The starting design was a nanobody set against a mostly helical surface of an RNA polymerase sigma-70 region 4 domain-containing protein from Campylobacterales.

Target sequence: MNYRKEVRSLIEKLVGDLKEEEALIEALKRKLTKKEFKVFVAQGNGLSKEDIAKEVRIELDRVEEVLKALKKKINQEKIKKELCE

Starting nanobody: QVQLVESGGGLVQAGDSLRLSCAASGRTSIILNVAWFRQAPGKEREFVAAIIDFLDSTYYADSVRGRFTISKDNAKNTVNLRMNSLKSEDTAIYYCAASYSVNLRSYDEEESYKYWGQGTQVTVSS

This is the structural model for those sequences.
């Protein structure tokens, strides 16, 4: 899994450079909820929504809600600044 | 940035139990995936068990399923391998490995792990 690639795929408008992988992971863990981070990692590993629900232990219909919430959060300007150099 | 140190190895009899510990230090907040591998004399290193810490998911090689248990102790920042019903075939050097790149489909591959310990010897005599 490439965290920089996965974050870039979610950001609508990025100005500047994302942090290096290790620092980016630390920032994501600070800014995302546990469930948001778990779902983000599971999707970045190419799991289906059904498998994400199983691995993260949430209802299948909640997977999409969590994906929307994390995308919205990552696109907040103050959050993007925390994810960038 | 991350150092791993295994402990708890030794000489035991077949049927005994043994508990290995893997202590992590340094930038440990990025450790998302921890595994044990082992290498018997004259054999390739093989997967034993893994824990995907943030998912509380555990995985085992078929040869150890039901006998070995991997667990995390958050208070001590250690990952433990409890080995019950040991057999002579379990004789090996056991290595702790960790990664910040979680690979849910390749947790049993050595290439998935960036940080490695020095290994600890487990010898099971009959």
């Amino acid at each position: 899994m490439n965290y920089r690639k996965e974050v870039r795929s979610l950001i609508e408008k990025l100005v500047g450079d994302l942090k290096e992988e290790e620092a980016l992971i630390e920032a994501l863990k600070r800014k995302l909820t546990k469930k948001e981070f778990k779902v983000f990692v599971a999707q970045g590993n190419g799991l289906s929504k059904e498998d994400i629900a199983k691995e993260v232990r949430i209802e299948l219909d909640r997977v999409e809600e969590v994906l929307k919430a994390l995308k919205k959060k990552i696109n907040q300007e103050k959050i993007k600044k925390e994810l960038c150099e | 940035q991350v150092q791993l140190v295994e402990s708890g190895g030794g000489l035991v009899q077949a049927g005994d139990s043994l508990r290995l510990s893997c202590a992590a230090s340094g930038r440990t907040s990025i450790i998302l995936n921890v595994a044990w591998f082992r290498q018997a004399p004259g054999k390739e290193r093989e997967f034993v068990a893994a824990i995907i810490d943030f998912l509380d998911s555990t995985y085992y090689a078929d040869s150890v399923r039901g006998r070995f248990t991997i667990s995390k102790d958050n208070a001590k920042n250690t990952v433990n391998l409890r080995m019950n019903s040991l057999k002579s075939e379990d004789t090996a050097i056991y290595y702790c490995a960790a990664s910040y790149s979680v690979n849910l489909r390749s947790y049993d591959e050595e290439e998935s792990y960036k940080y490695w310990g020095q290994g600890t010897q487990v010898t099971v005599s009959s």

All three binding loops took part. With each chain numbered sequentially, CDR1 lay against the target's E22, E26, K29 and F37, while CDR2 met K38, V41 and E55. CDR3 reached the target's N-terminus, E21, E22, I25, V41, N45 and L47. All structures and effects on binding described here were computed rather than measured. Each variant was made by mutating the best nanobody so far, called the baseline.

The first variant, Y115->S in CDR3, underperformed the starting design in silico. The tyrosine had hydrogen-bonded to the target's E22, and with serine no reliable complex was predicted. Serine keeps a hydroxyl but probably could not reach the carboxylate.

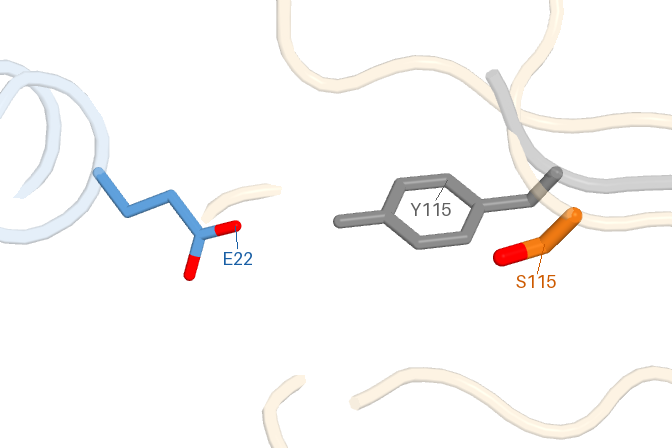
Y115->S beside target E22, with the old side chain gray, the new one orange and the target's residue blue. Only one of the repeated predictions is pictured each time, with dashes for its possible hydrogen bonds; the description keeps to bonds found in a majority of the models.

S29->G in CDR1 gave a predicted loss. S29 had hydrogen-bonded to the target's E26 and, through a backbone contact, to K29. The variant's placement was uncertain, perhaps because glycine both removes the hydroxyl and loosens the loop.

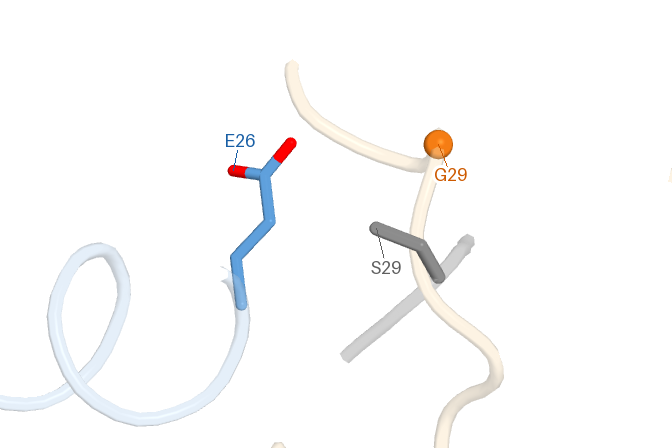
S29->G beside target E26.

L104->F in CDR3 scored about level with the baseline and was not kept. Leucine had packed against the target's N45 and L47, with a backbone hydrogen bond to N45. Phenylalanine retained L47 but exchanged N45 for E55. Elsewhere, gains such as binder R27 touching target A23 apparently offset losses such as the salt bridge from binder K114 to target E22.

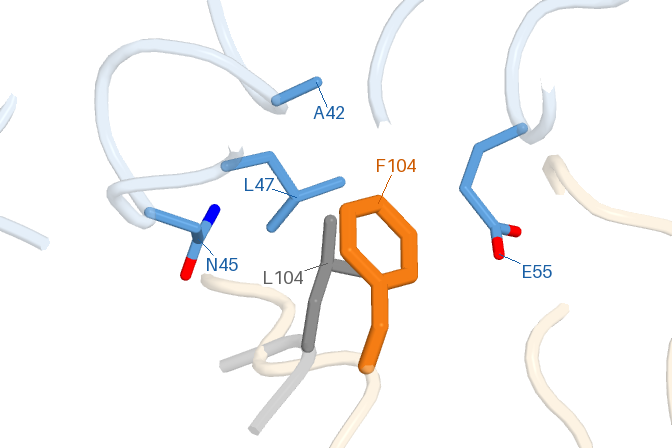
L104->F among target A42, N45, L47 and E55.

S29->D + I30->Y + D53->L made a poorer predicted binder. In CDR1, S29 had bonded to the target's E26 and I30 had rested on E22 and E26, whereas D53 in CDR2 had no lasting contact. No dependable pose emerged. Repulsion between the new aspartate and E26 was plausible, though the three effects could not be separated.

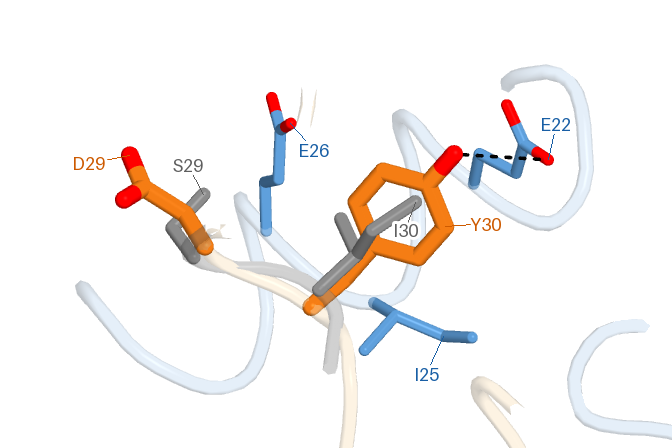
I30->Y and S29->D near target E22, I25 and E26.

L32->G in CDR1 brought a large predicted loss. Leucine had lain against the target's F37, and without it the nanobody could not be placed with confidence. Glycine presumably left this hydrophobic spot uncovered.

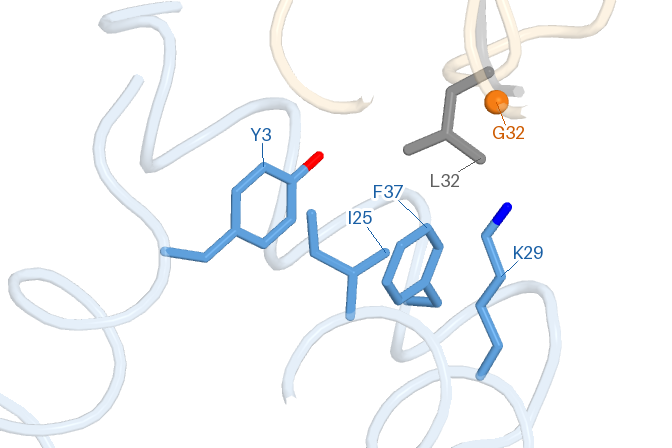
L32->G among target Y3, I25, K29 and F37.

I30->Y + S99->G + E110->P far outperformed the starting design in silico and became the baseline. Y30 kept isoleucine's packing against the target's E22 and E26 and extended it to I25, although binder R27 lost its salt bridge to E22. CDR3 positions 99 and 110 made no steady contact before or after. The broad ring may have covered the helix better, and glycine and proline may have adjusted the loop's shape, but no mutation could be credited alone.

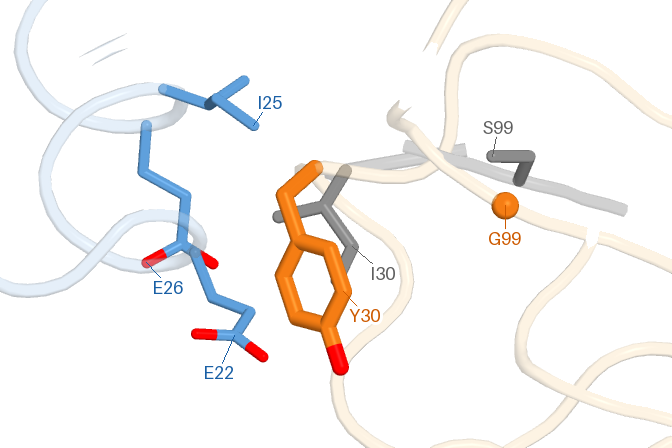
I30->Y and S99->G with target E22, I25 and E26.

Y100->R in CDR3 was far inferior to this baseline by the score. Y100 had packed against the target's E21, E22 and I25, hydrogen-bonded to E22 and made a backbone hydrogen bond to Y3. Arginine yielded no trustworthy complex, suggesting that a charge complementary to the glutamates could not replace the ring's fit.

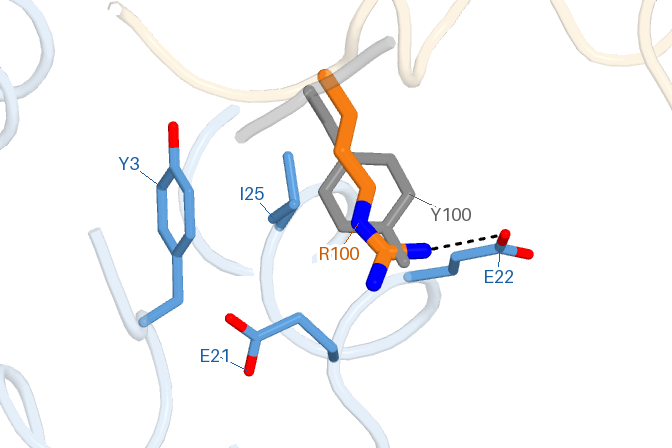
Y100->R among target Y3, E21, E22 and I25.

S57->T + Y100->W + N103->D was expected to reduce affinity greatly. In the baseline, S57 and N103 only grazed the target's E55 and N45, respectively, while Y100 was closely engaged. The variant's binding mode was unresolved. Tryptophan, bulkier and lacking the hydroxyl, was the likeliest cause, but its companions may have contributed.

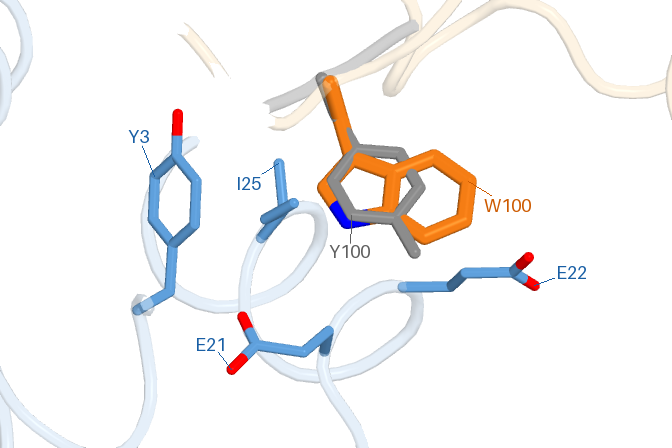
Y100->W among target Y3, E21, E22 and I25.

With Y30->K, the nanobody was a much poorer predicted binder. The ring had spanned the target's E22, I25 and E26, and lysine gave no settled pose. A slender, charged chain probably made a poor cover for I25 and the nonpolar stems of the glutamates.

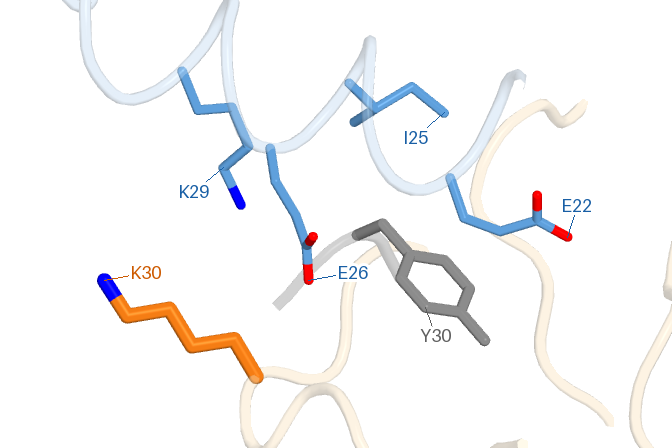
Y30->K, laid onto the earlier design's pose, near target E22, I25, E26 and K29.

S101->G in CDR3 underperformed in silico. Serine had brushed the target's M1, and glycine lightly touched M1 and N45. Binder F54 gained packing against target F37, and binder R105 a salt bridge to target D51. These contacts did not explain the loss; added loop flexibility was one possibility.

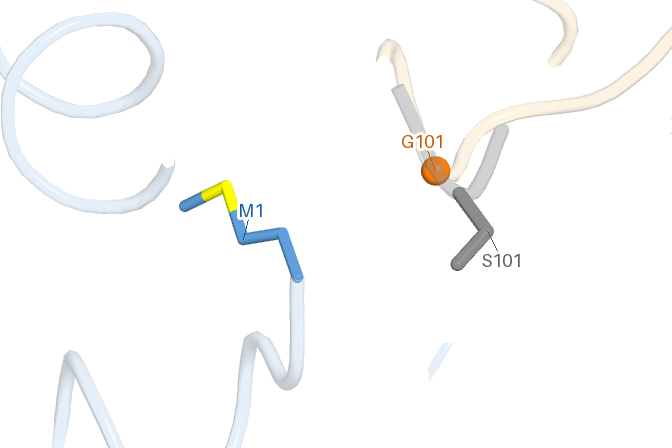
S101->G beside target M1.

A large predicted loss followed S29->T. Serine had packed against and hydrogen-bonded to the target's E26, alongside its backbone bond to K29. Threonine preserves the hydroxyl, yet the complex became uncertain, which suggested little room for an extra methyl group.

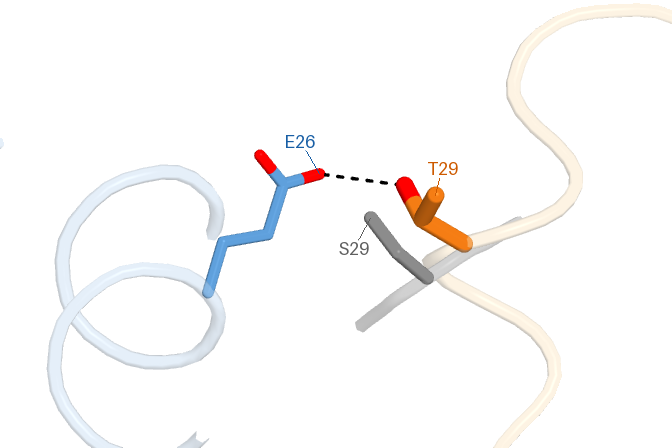
S29->T beside target E26.

Y30->F + L32->M + D53->L left predicted binding essentially unchanged and was not carried forward. F30 met the same target residues as tyrosine, hinting that the ring mattered more than its hydroxyl. M32 kept the target's F37 but lost Y3, and L53 had no steady partner. Binder F54 shifted from target V41 toward K34 and F37, while a backbone hydrogen bond was gained at target M1 and another lost at R57. Opposing effects may have cancelled.

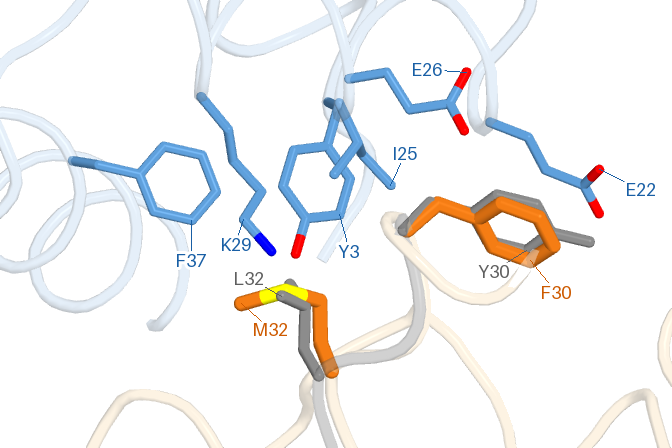
Y30->F and L32->M with target Y3, E22, I25, E26, K29 and F37.

Y30->R fell far below the baseline by the score. Tyrosine's packing across the target's E22, I25 and E26 gave way to an unreliable pose. As with lysine, positive charge seemed no substitute for a flat surface, despite the acidic surroundings.

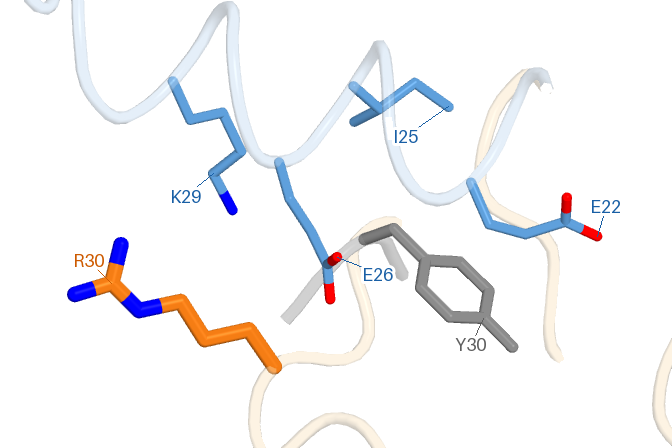
Y30->R, laid onto the earlier design's pose, near target E22, I25, E26 and K29.

V102->T in CDR3 was roughly neutral in silico, so valine stayed. It had packed against the target's V41 and made a backbone hydrogen bond to N45, whereas threonine only skimmed N45. Their similar branched shapes may explain why the thinner contact cost so little.

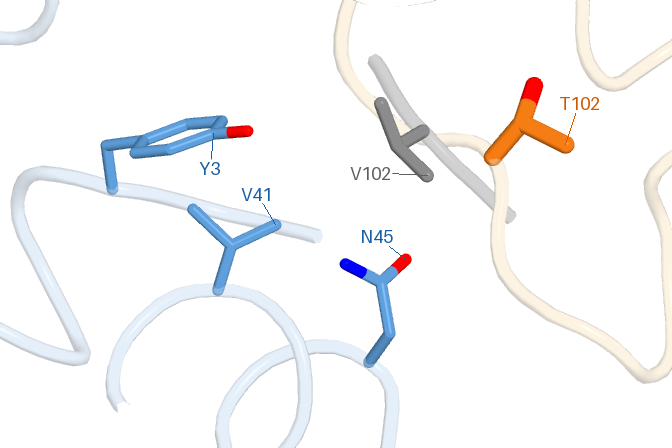
V102->T near target Y3, V41 and N45.

L32->E + L55->N + N103->G was expected to reduce affinity sharply. L32 had lain against the target's Y3 and F37. L55 had packed against its E55 and made a backbone hydrogen bond to R57, while N103 scarcely reached N45. No convincing complex was predicted. Making both leucines polar probably undermined packing, though the blame could not be apportioned.

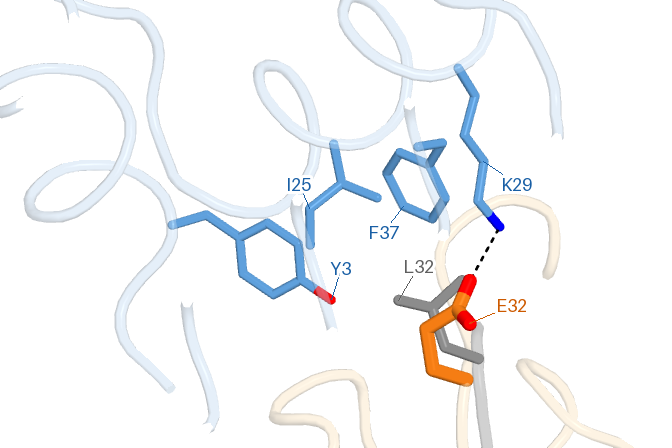
L32->E among target Y3, I25, K29 and F37.

L55->K in CDR2 underperformed by a wide margin in silico. Leucine's packing against the target's E55 and its backbone bond to R57 were replaced by glancing contacts with K38 and R57. Both are positively charged, so repulsion may have compounded the lost packing.

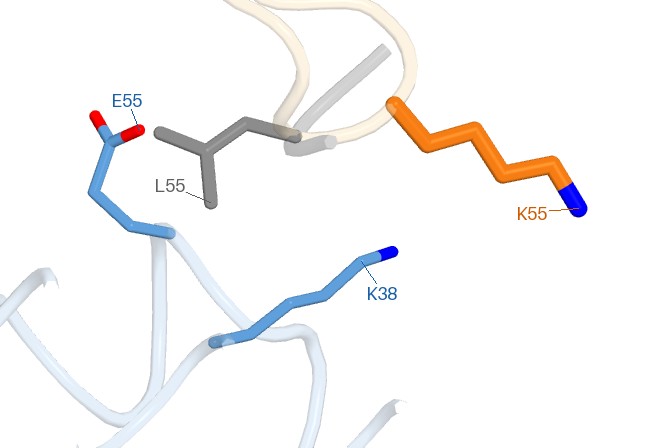
L55->K near target K38 and E55.

D53->L alone produced a predicted gain and became the baseline. Neither side chain touched the target steadily, but other binder residues gained contacts: L32 with the target's I25, F54 with F37, and Y59 through a hydrogen bond to E55. The effect was presumably indirect, perhaps a better-seated CDR2. In hindsight, this strengthened the suspicion against S29->D in the earlier combination with I30->Y and D53->L.

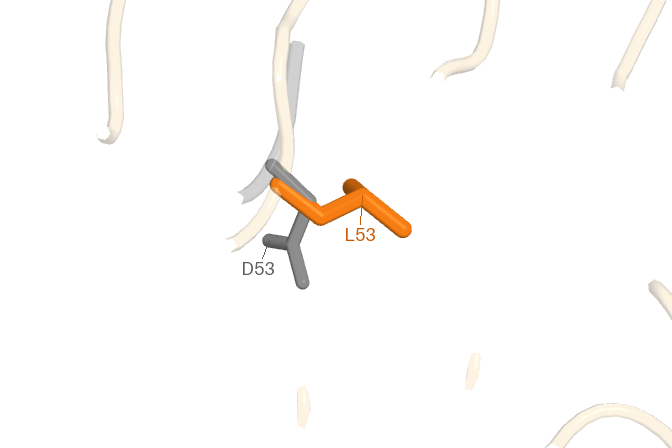
D53->L, with no target residue close enough to be drawn.

This variant was the best overall. It carried I30->Y + D53->L + S99->G + E110->P, had a confidently modelled interface and was a far better predicted binder than the starting design.

Final nanobody: QVQLVESGGGLVQAGDSLRLSCAASGRTSYILNVAWFRQAPGKEREFVAAIILFLDSTYYADSVRGRFTISKDNAKNTVNLRMNSLKSEDTAIYYCAAGYSVNLRSYDEPESYKYWGQGTQVTVSS

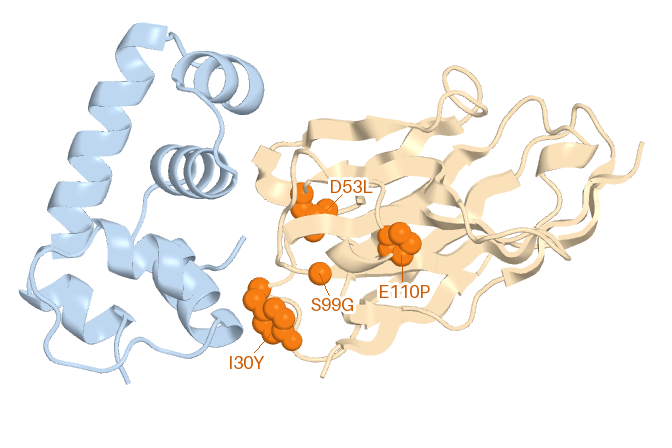
The final complex, with the target pale blue, the binder pale orange and side chains that differ from the start as orange spheres.

For this target, the predictions favored aromatic rings over the helix bearing E21, E22, I25 and E26: tyrosine at binder position 100, and tyrosine or possibly phenylalanine at 30. They favored leucine at 32 against the target's Y3, I25, K29 and F37, and leucine at 55 against K38, E55 and V56, with binder F54 covering F37, K38 and V41. Serine was preferred at 29, where it bonded to the target's E26, and tyrosine over serine at 115. Leucine at 53 helped without a steady contact of its own, while positions 102 and 104 tolerated threonine and phenylalanine, respectively.

The predictions disfavored glycine at 29, 32 or 101, threonine at 29 and lysine at 55. They also consistently penalized trading the rings at 30 or 100 for positive charges: acidic as this helix is, it appeared to ask first for close packing and well-placed hydrogen bonds.